# Reading a minibinder's interface, swap by swap

The starting design is a 66-residue minibinder that rests its first and third helices against a TetR-type transcriptional regulator protein from Lacrimispora sp.

Target sequence, possibly a single domain: MNTLSDIFDEEYTKIMGTLDDDMNSFDKLIETSRHLFRFIEESVPVELLSILYSSQIVKKGKKHLLDQQRVYYKVLQQIISEGQSRNQIKNDKSFWELSKIYAMQERAVLYDWCICEGNYPLSSYGIDLLEMFLKDIKID

Starting design: DSSDDRRSALEAVAELAREIVGESGDLSEDEIERIIRIIEIFLREYGASDIQIRVAKAIFREILSP

Co-folded model of the target and the binder:
Amino acid sequence: MNTLSDIFDEEYTKIMGTLDDDMNSFDKLIETSRHLFRFIEESVPVELLSILYSSQIVKKGKKHLLDQQRVYYKVLQQIISEGQSRNQIKNDKSFWELSKIYAMQERAVLYDWCICEGNYPLSSYGIDLLEMFLKDIKID
Amino acid sequence: DSSDDRRSALEAVAELAREIVGESGDLSEDEIERIIRIIEIFLREYGASDIQIRVAKAIFREILSP
């Protein structure tokens, strides 16, 4: 069965295999998001993404968007934890908390893209928004 | 022109999804898979790519499952 997790785990595997080990960890986060946004922009009908979000809000019980067992959350936690150990990402919150904050900001941009009916380039303008919202976690 | 037809098909599929969002707990696994097969056939007829169809099916499984 091809679940949402199956499809997106494939995409996370692709991008993680291409990231330079020496790359700044905040930049790794942003490049991971760029790959995700490009995949969504190319392969996920905005109308269906809109319905997925609506259903997640109103549905009782288990929610895919918050499932901590997803490879998505594990990837974010790994990159953030490494960034904190390298003094590239701030240590004022745990990597667990920062991964949830990061995922929340990604959803916020994706939700805005849905409300705008997909009428801006998600993998460029959407990434600019994401980076602007999250730059304060980066240590220069 | 065929991209306009595909967009119209995706909009119709999204409208169907909106109508059934509150009823997902009442459907059996067999009923869900029947709906998904119909959606796949419909989208293939209008030229959706293999990956677009995979994603659409996965979204419907998510919204229709308890």

Helix 1 lies along target P45, E47 and I51. Helix 3 covers a largely hydrophobic surface including target L4, I7, F39, L48 and L52, while binder R54 forms a salt bridge with target E10.

All structures and binding changes here are computed predictions, not measurements. Each trial makes swaps in the template, the best binder so far, and is judged against it.

## 1. A58F, R61F, S65W

Problem: How do three aromatic side chains fare toward the end of helix 3?

Solution: Predicted affinity decreases sharply. A58 sits against target T3 and L4, R61 grazes target M1 and N2, and S65 shares a backbone hydrogen bond with target K59. The variant cannot be placed reliably, so crowding is only a guess.

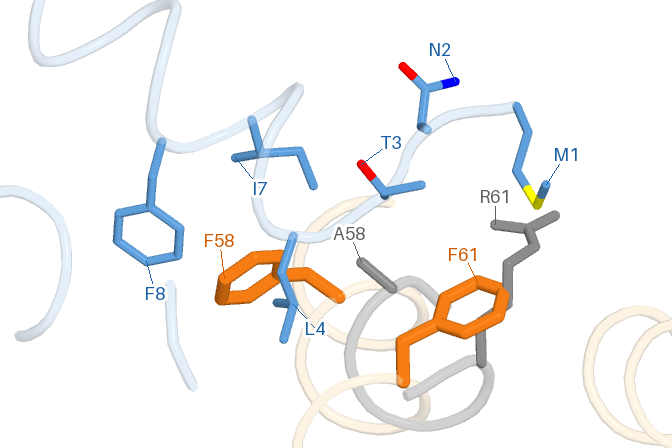
A58F and R61F overlaid on the template's pose, with old side chains gray, new ones orange and target residues, including T3 and L4, blue. Each close-up shows one of several predicted models, with close polar atoms joined by dashes; the discussion ignores those that don't recur across predictions.

## 2. A17S, R54H, A56V

Problem: What follows from serine in helix 1, with histidine and valine in helix 3?

Solution: The variant ranks far worse, with no dependable binding geometry. In the template, A17 touches target I51, A56 brushes target L48, and R54 engages target N2, I7 and E10. Shorter, mostly neutral histidine probably cannot keep the salt bridge, though any of the swaps may contribute.

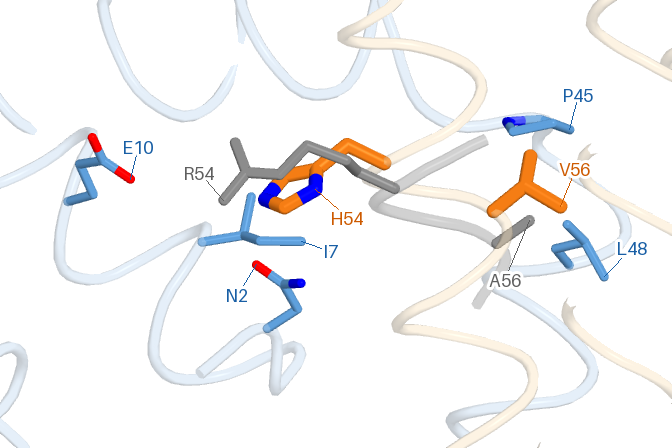
R54H and A56V beside target N2, I7, E10 and L48.

## 3. E33A, E62P

Problem: Can two glutamates give way to alanine and proline?

Solution: This is expected to hurt badly, and the bound position becomes uncertain. E33 has no lasting contact, whereas E62 meets target L4, L52, K59 and H64. Proline lacks a backbone NH and may distort helix 3.

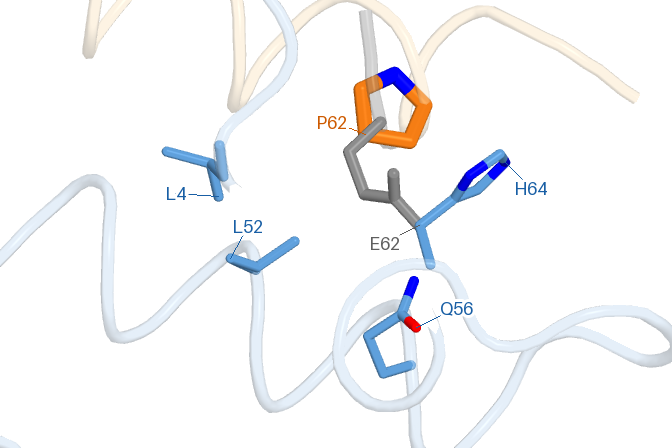
E62P among target L4, L52, Q56 and H64.

## 4. R61F, P66E

Problem: What happens with phenylalanine in helix 3 and glutamate at the tail?

Solution: The pair is predicted to be harmful. Glancing contacts become closer ones, F61 with target M1 and E66 with target K59, and binder I36 also reaches that methionine. These gains do not explain the decline.

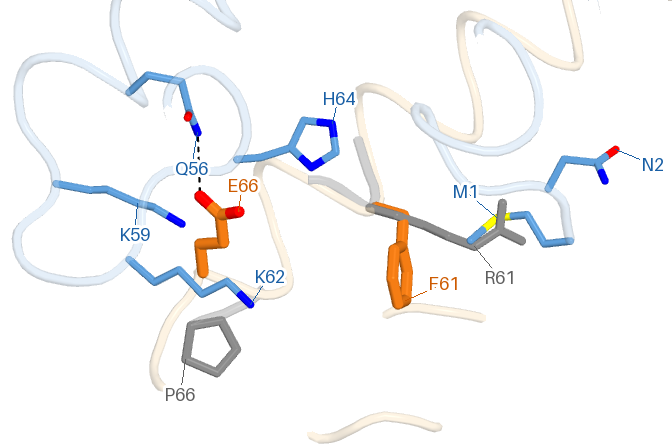
P66E and R61F near target M1, N2 and K59.

## 5. Q52K, E62D

Problem: How does helix 3 respond to a lysine and a shorter acid?

Solution: Predicted affinity decreases. Position 52 stays against target S43. D62 gives up target L4 and H64 but hydrogen-bonds to target Q56, while binder I59 picks up target L4. Either swap could be responsible.

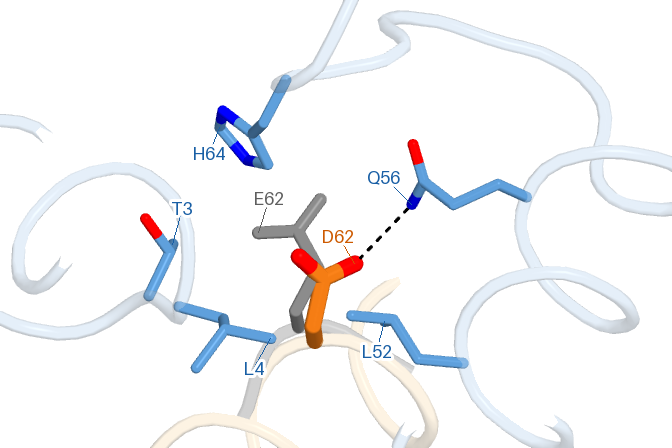
E62D with target L4, L52, Q56 and H64.

## 6. E11A, I63V

Problem: What comes of removing a charge from helix 1 and trimming an isoleucine in helix 3?

Solution: The swaps are predicted to be harmless but bring no gain, so the template stays. A11 ends the like-charge encounter with target E47 without forming a steady contact. V63 keeps isoleucine's partners, target I51, L52 and S55.

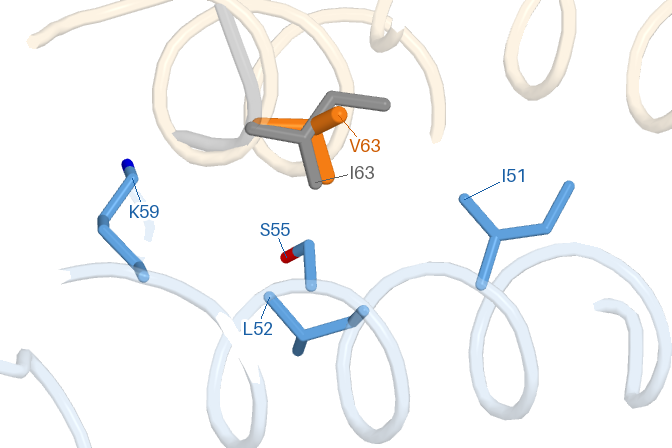
I63V beside target I51, L52 and S55.

## 7. A17L, E62D, I63V

Problem: What if a leucine in helix 1 accompanies two shortened side chains in helix 3?

Solution: Predicted affinity increases, and all three swaps enter the template. L17 contacts target I51 as alanine does, plausibly covering more of that hydrophobic side chain. D62 again bonds to target Q56, V63 holds its packing, and I59 gains target L4. Leucine is the new ingredient, but its effect is not isolated.

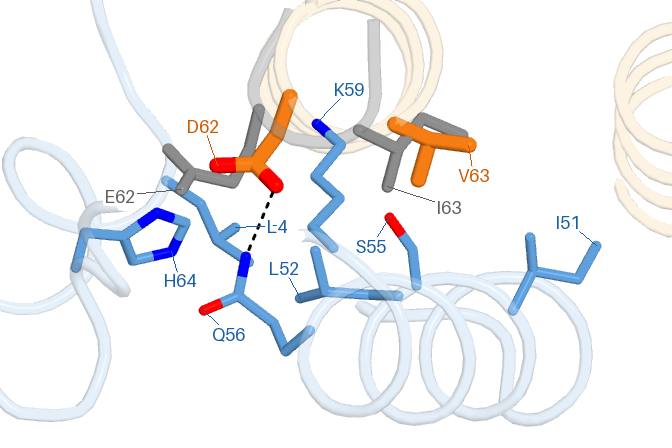
E62D and I63V with target I51, L52, Q56 and K59.

## 8. I59W, D62W

Problem: How do two tryptophans suit helix 3?

Solution: They rank far worse, leaving no trustworthy placement. I59 nestles against target L4 and L48, and D62 bonds to target Q56. Large, rigid rings probably overfill this stretch.

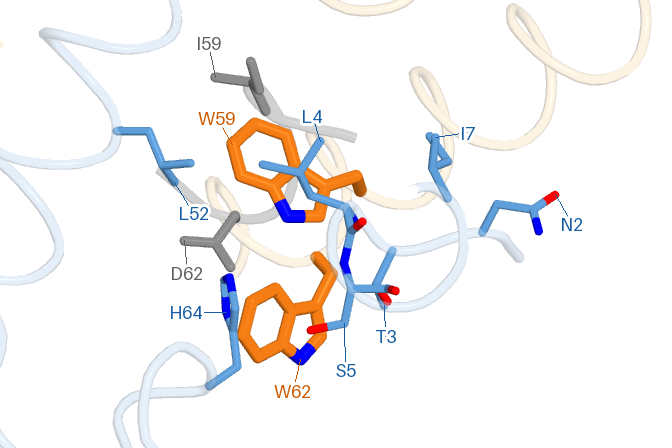
D62W and I59W overlaid on the template's pose near target L4, L52 and H64.

## 9. A14G, Q52M, F60I

Problem: What does glycine in helix 1 do alongside methionine and isoleucine in helix 3?

Solution: The combination is expected to hurt. A14 fits against target E47 and L48, whereas glycine only skims target I51 and may loosen the helix. M52 retains target S43, and I60 loses a faint touch on target L48.

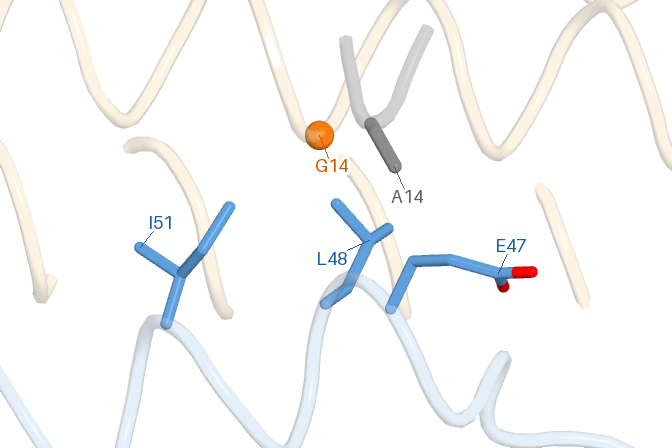
A14G opposite target E47, L48 and I51.

## 10. A14F, V55A

Problem: Can one position grow while another shrinks?

Solution: Here predicted affinity drops steeply, and no clear docking emerges. Phenylalanine may crowd target E47 and L48, while alanine may leave a gap where V55 meets target L4, I7 and V44.

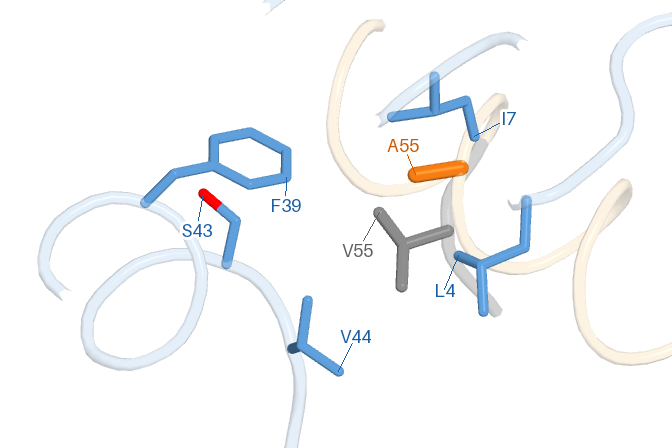
V55A overlaid on the template's pose near target L4, I7 and V44.

## 11. E11K, I36V

Problem: What follows a charge reversal in helix 1 and a smaller side chain in helix 2?

Solution: The pair is predicted to be helpful, and both swaps join the template. K11 rests against target E47, replacing like charges with opposite ones, while position 36 stays off the interface. Since the earlier variant with E11A ranks level, attraction may matter beyond relief of repulsion, although V36 could contribute.

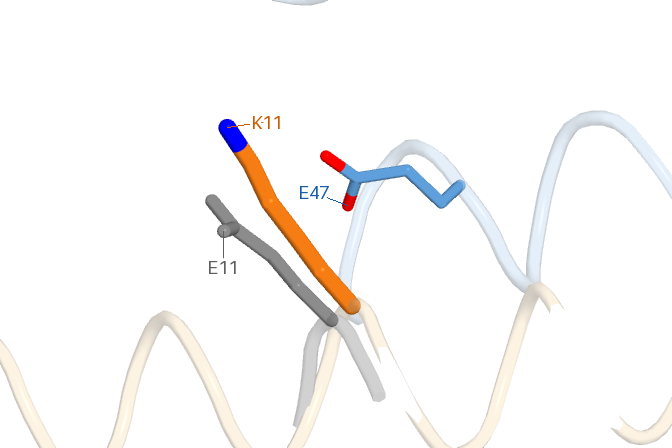
E11K beside target E47.

## 12. V55I, A58S

Problem: How does helix 3 take an extra methyl group and a hydroxyl?

Solution: The design ranks worse. I55 adds target F39 and S43 to valine's partners, and S58 keeps target L4 while hydrogen-bonding to the backbone of target N2. The contacts alone do not account for the loss.

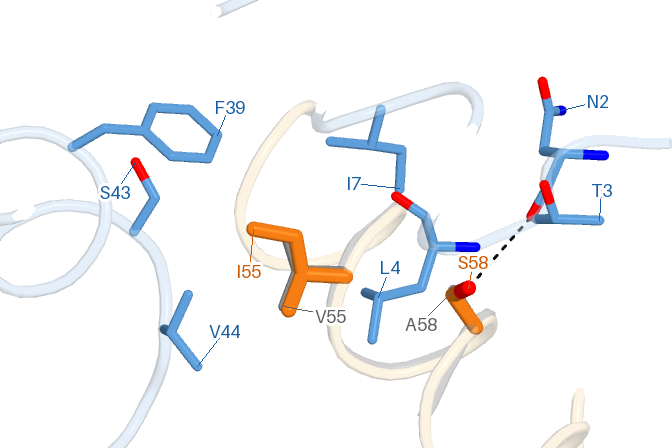
V55I and A58S among target N2, L4, I7, F39 and V44.

## 13. F60L, L64W

Problem: What if the aromatic bulk moves from position 60 to 64?

Solution: This is predicted to be very harmful. F60 only brushes target L48, and L64 and both replacements lack steady contacts. Yet K11 loses target E47 and V63 loses target L52, suggesting an indirect shift in how the helices sit.

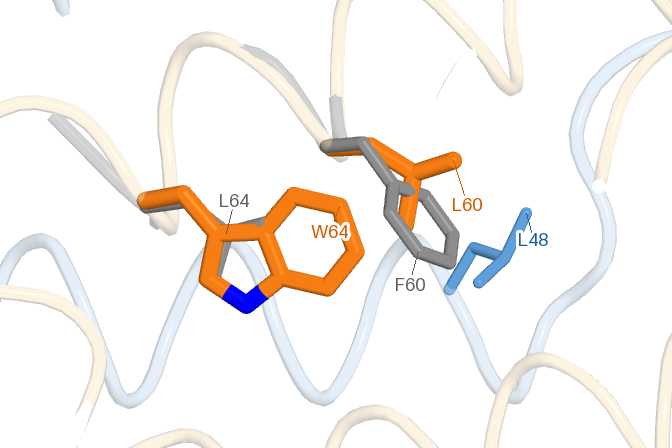
F60L and L64W with target L48.

## 14. L17Y, D62T

Problem: Can tyrosine and threonine stand in for leucine and aspartate?

Solution: Predicted affinity decreases greatly. Y17 still meets target I51, but T62 loses aspartate's hydrogen bonds and merely grazes its neighbours. Binder A14 and R18 also lose their packing, so both contacting helices appear disturbed.

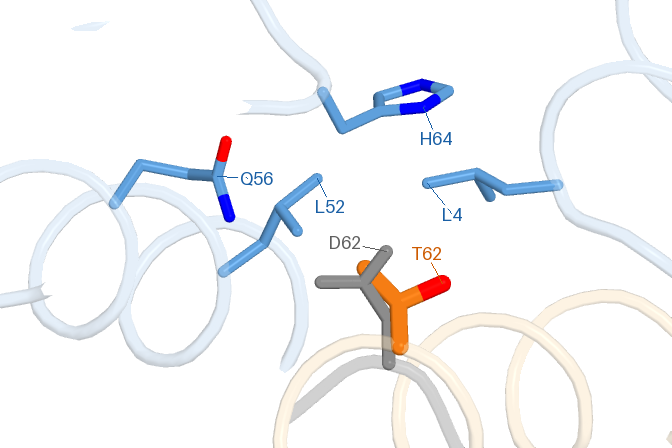
D62T near target L4, L52, Q56 and H64.

## 15. L17S, F60V

Problem: How do smaller side chains in helices 1 and 3 fare?

Solution: They are expected to hurt severely. Polar S17 lets go of target I51, V60 misses target L48, and Q52 leaves target S43. Both variants containing S17 rank far worse, which fits a hydrophobic preference, though each carries other swaps.

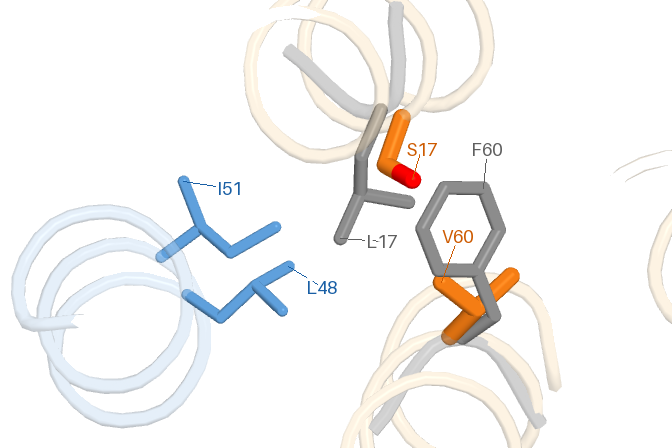
L17S and F60V beside target L48 and I51.

## 16. R18Q, F42Y, A48V

Problem: What do swaps spread across helix 1, helix 2 and a loop achieve?

Solution: Predicted affinity is about unchanged, and the template stays. Q18 lies against target I51 as arginine does, suggesting the charge is dispensable. Binder positions 42 and 48 have no lasting contact before or after.

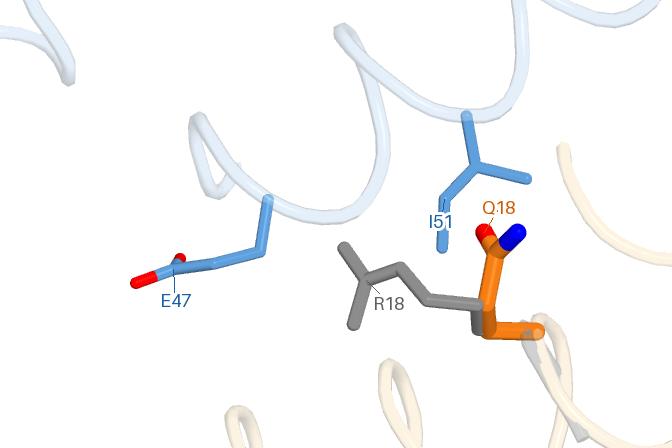
R18Q near target E47 and I51.

## What this target wants

The best design carries E11K, A17L, I36V, E62D and I63V, and ranks far better than the start, with a confidently predicted interface.

Final sequence: DSSDDRRSALKAVAELLREIVGESGDLSEDEIERIVRIIEIFLREYGASDIQIRVAKAIFRDVLSP

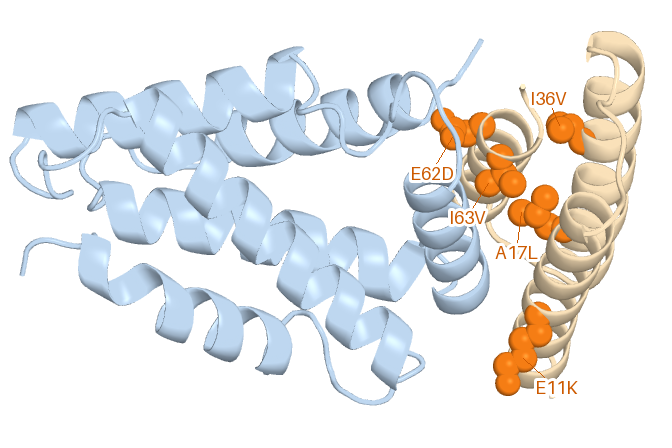
The final complex, with the target pale blue, the binder pale orange and changed side chains as orange spheres.

On binder helix 1, the predictions favor lysine at 11 facing target E47, a small alanine at 14, and hydrophobic leucine at 17 against target I51. On helix 3, they favor keeping I51, V55, A58 and I59, with valine or isoleucine at 63, over the target's nonpolar surface. Polar links flank that packing: R54 to target E10, and D62 to target Q56 and K59.

They disfavor added aromatic bulk at or beside the interface, proline or glycine in the contacting helices, and serine at 17 or 58. Because every trial combines swaps, these preferences for individual positions remain inferences.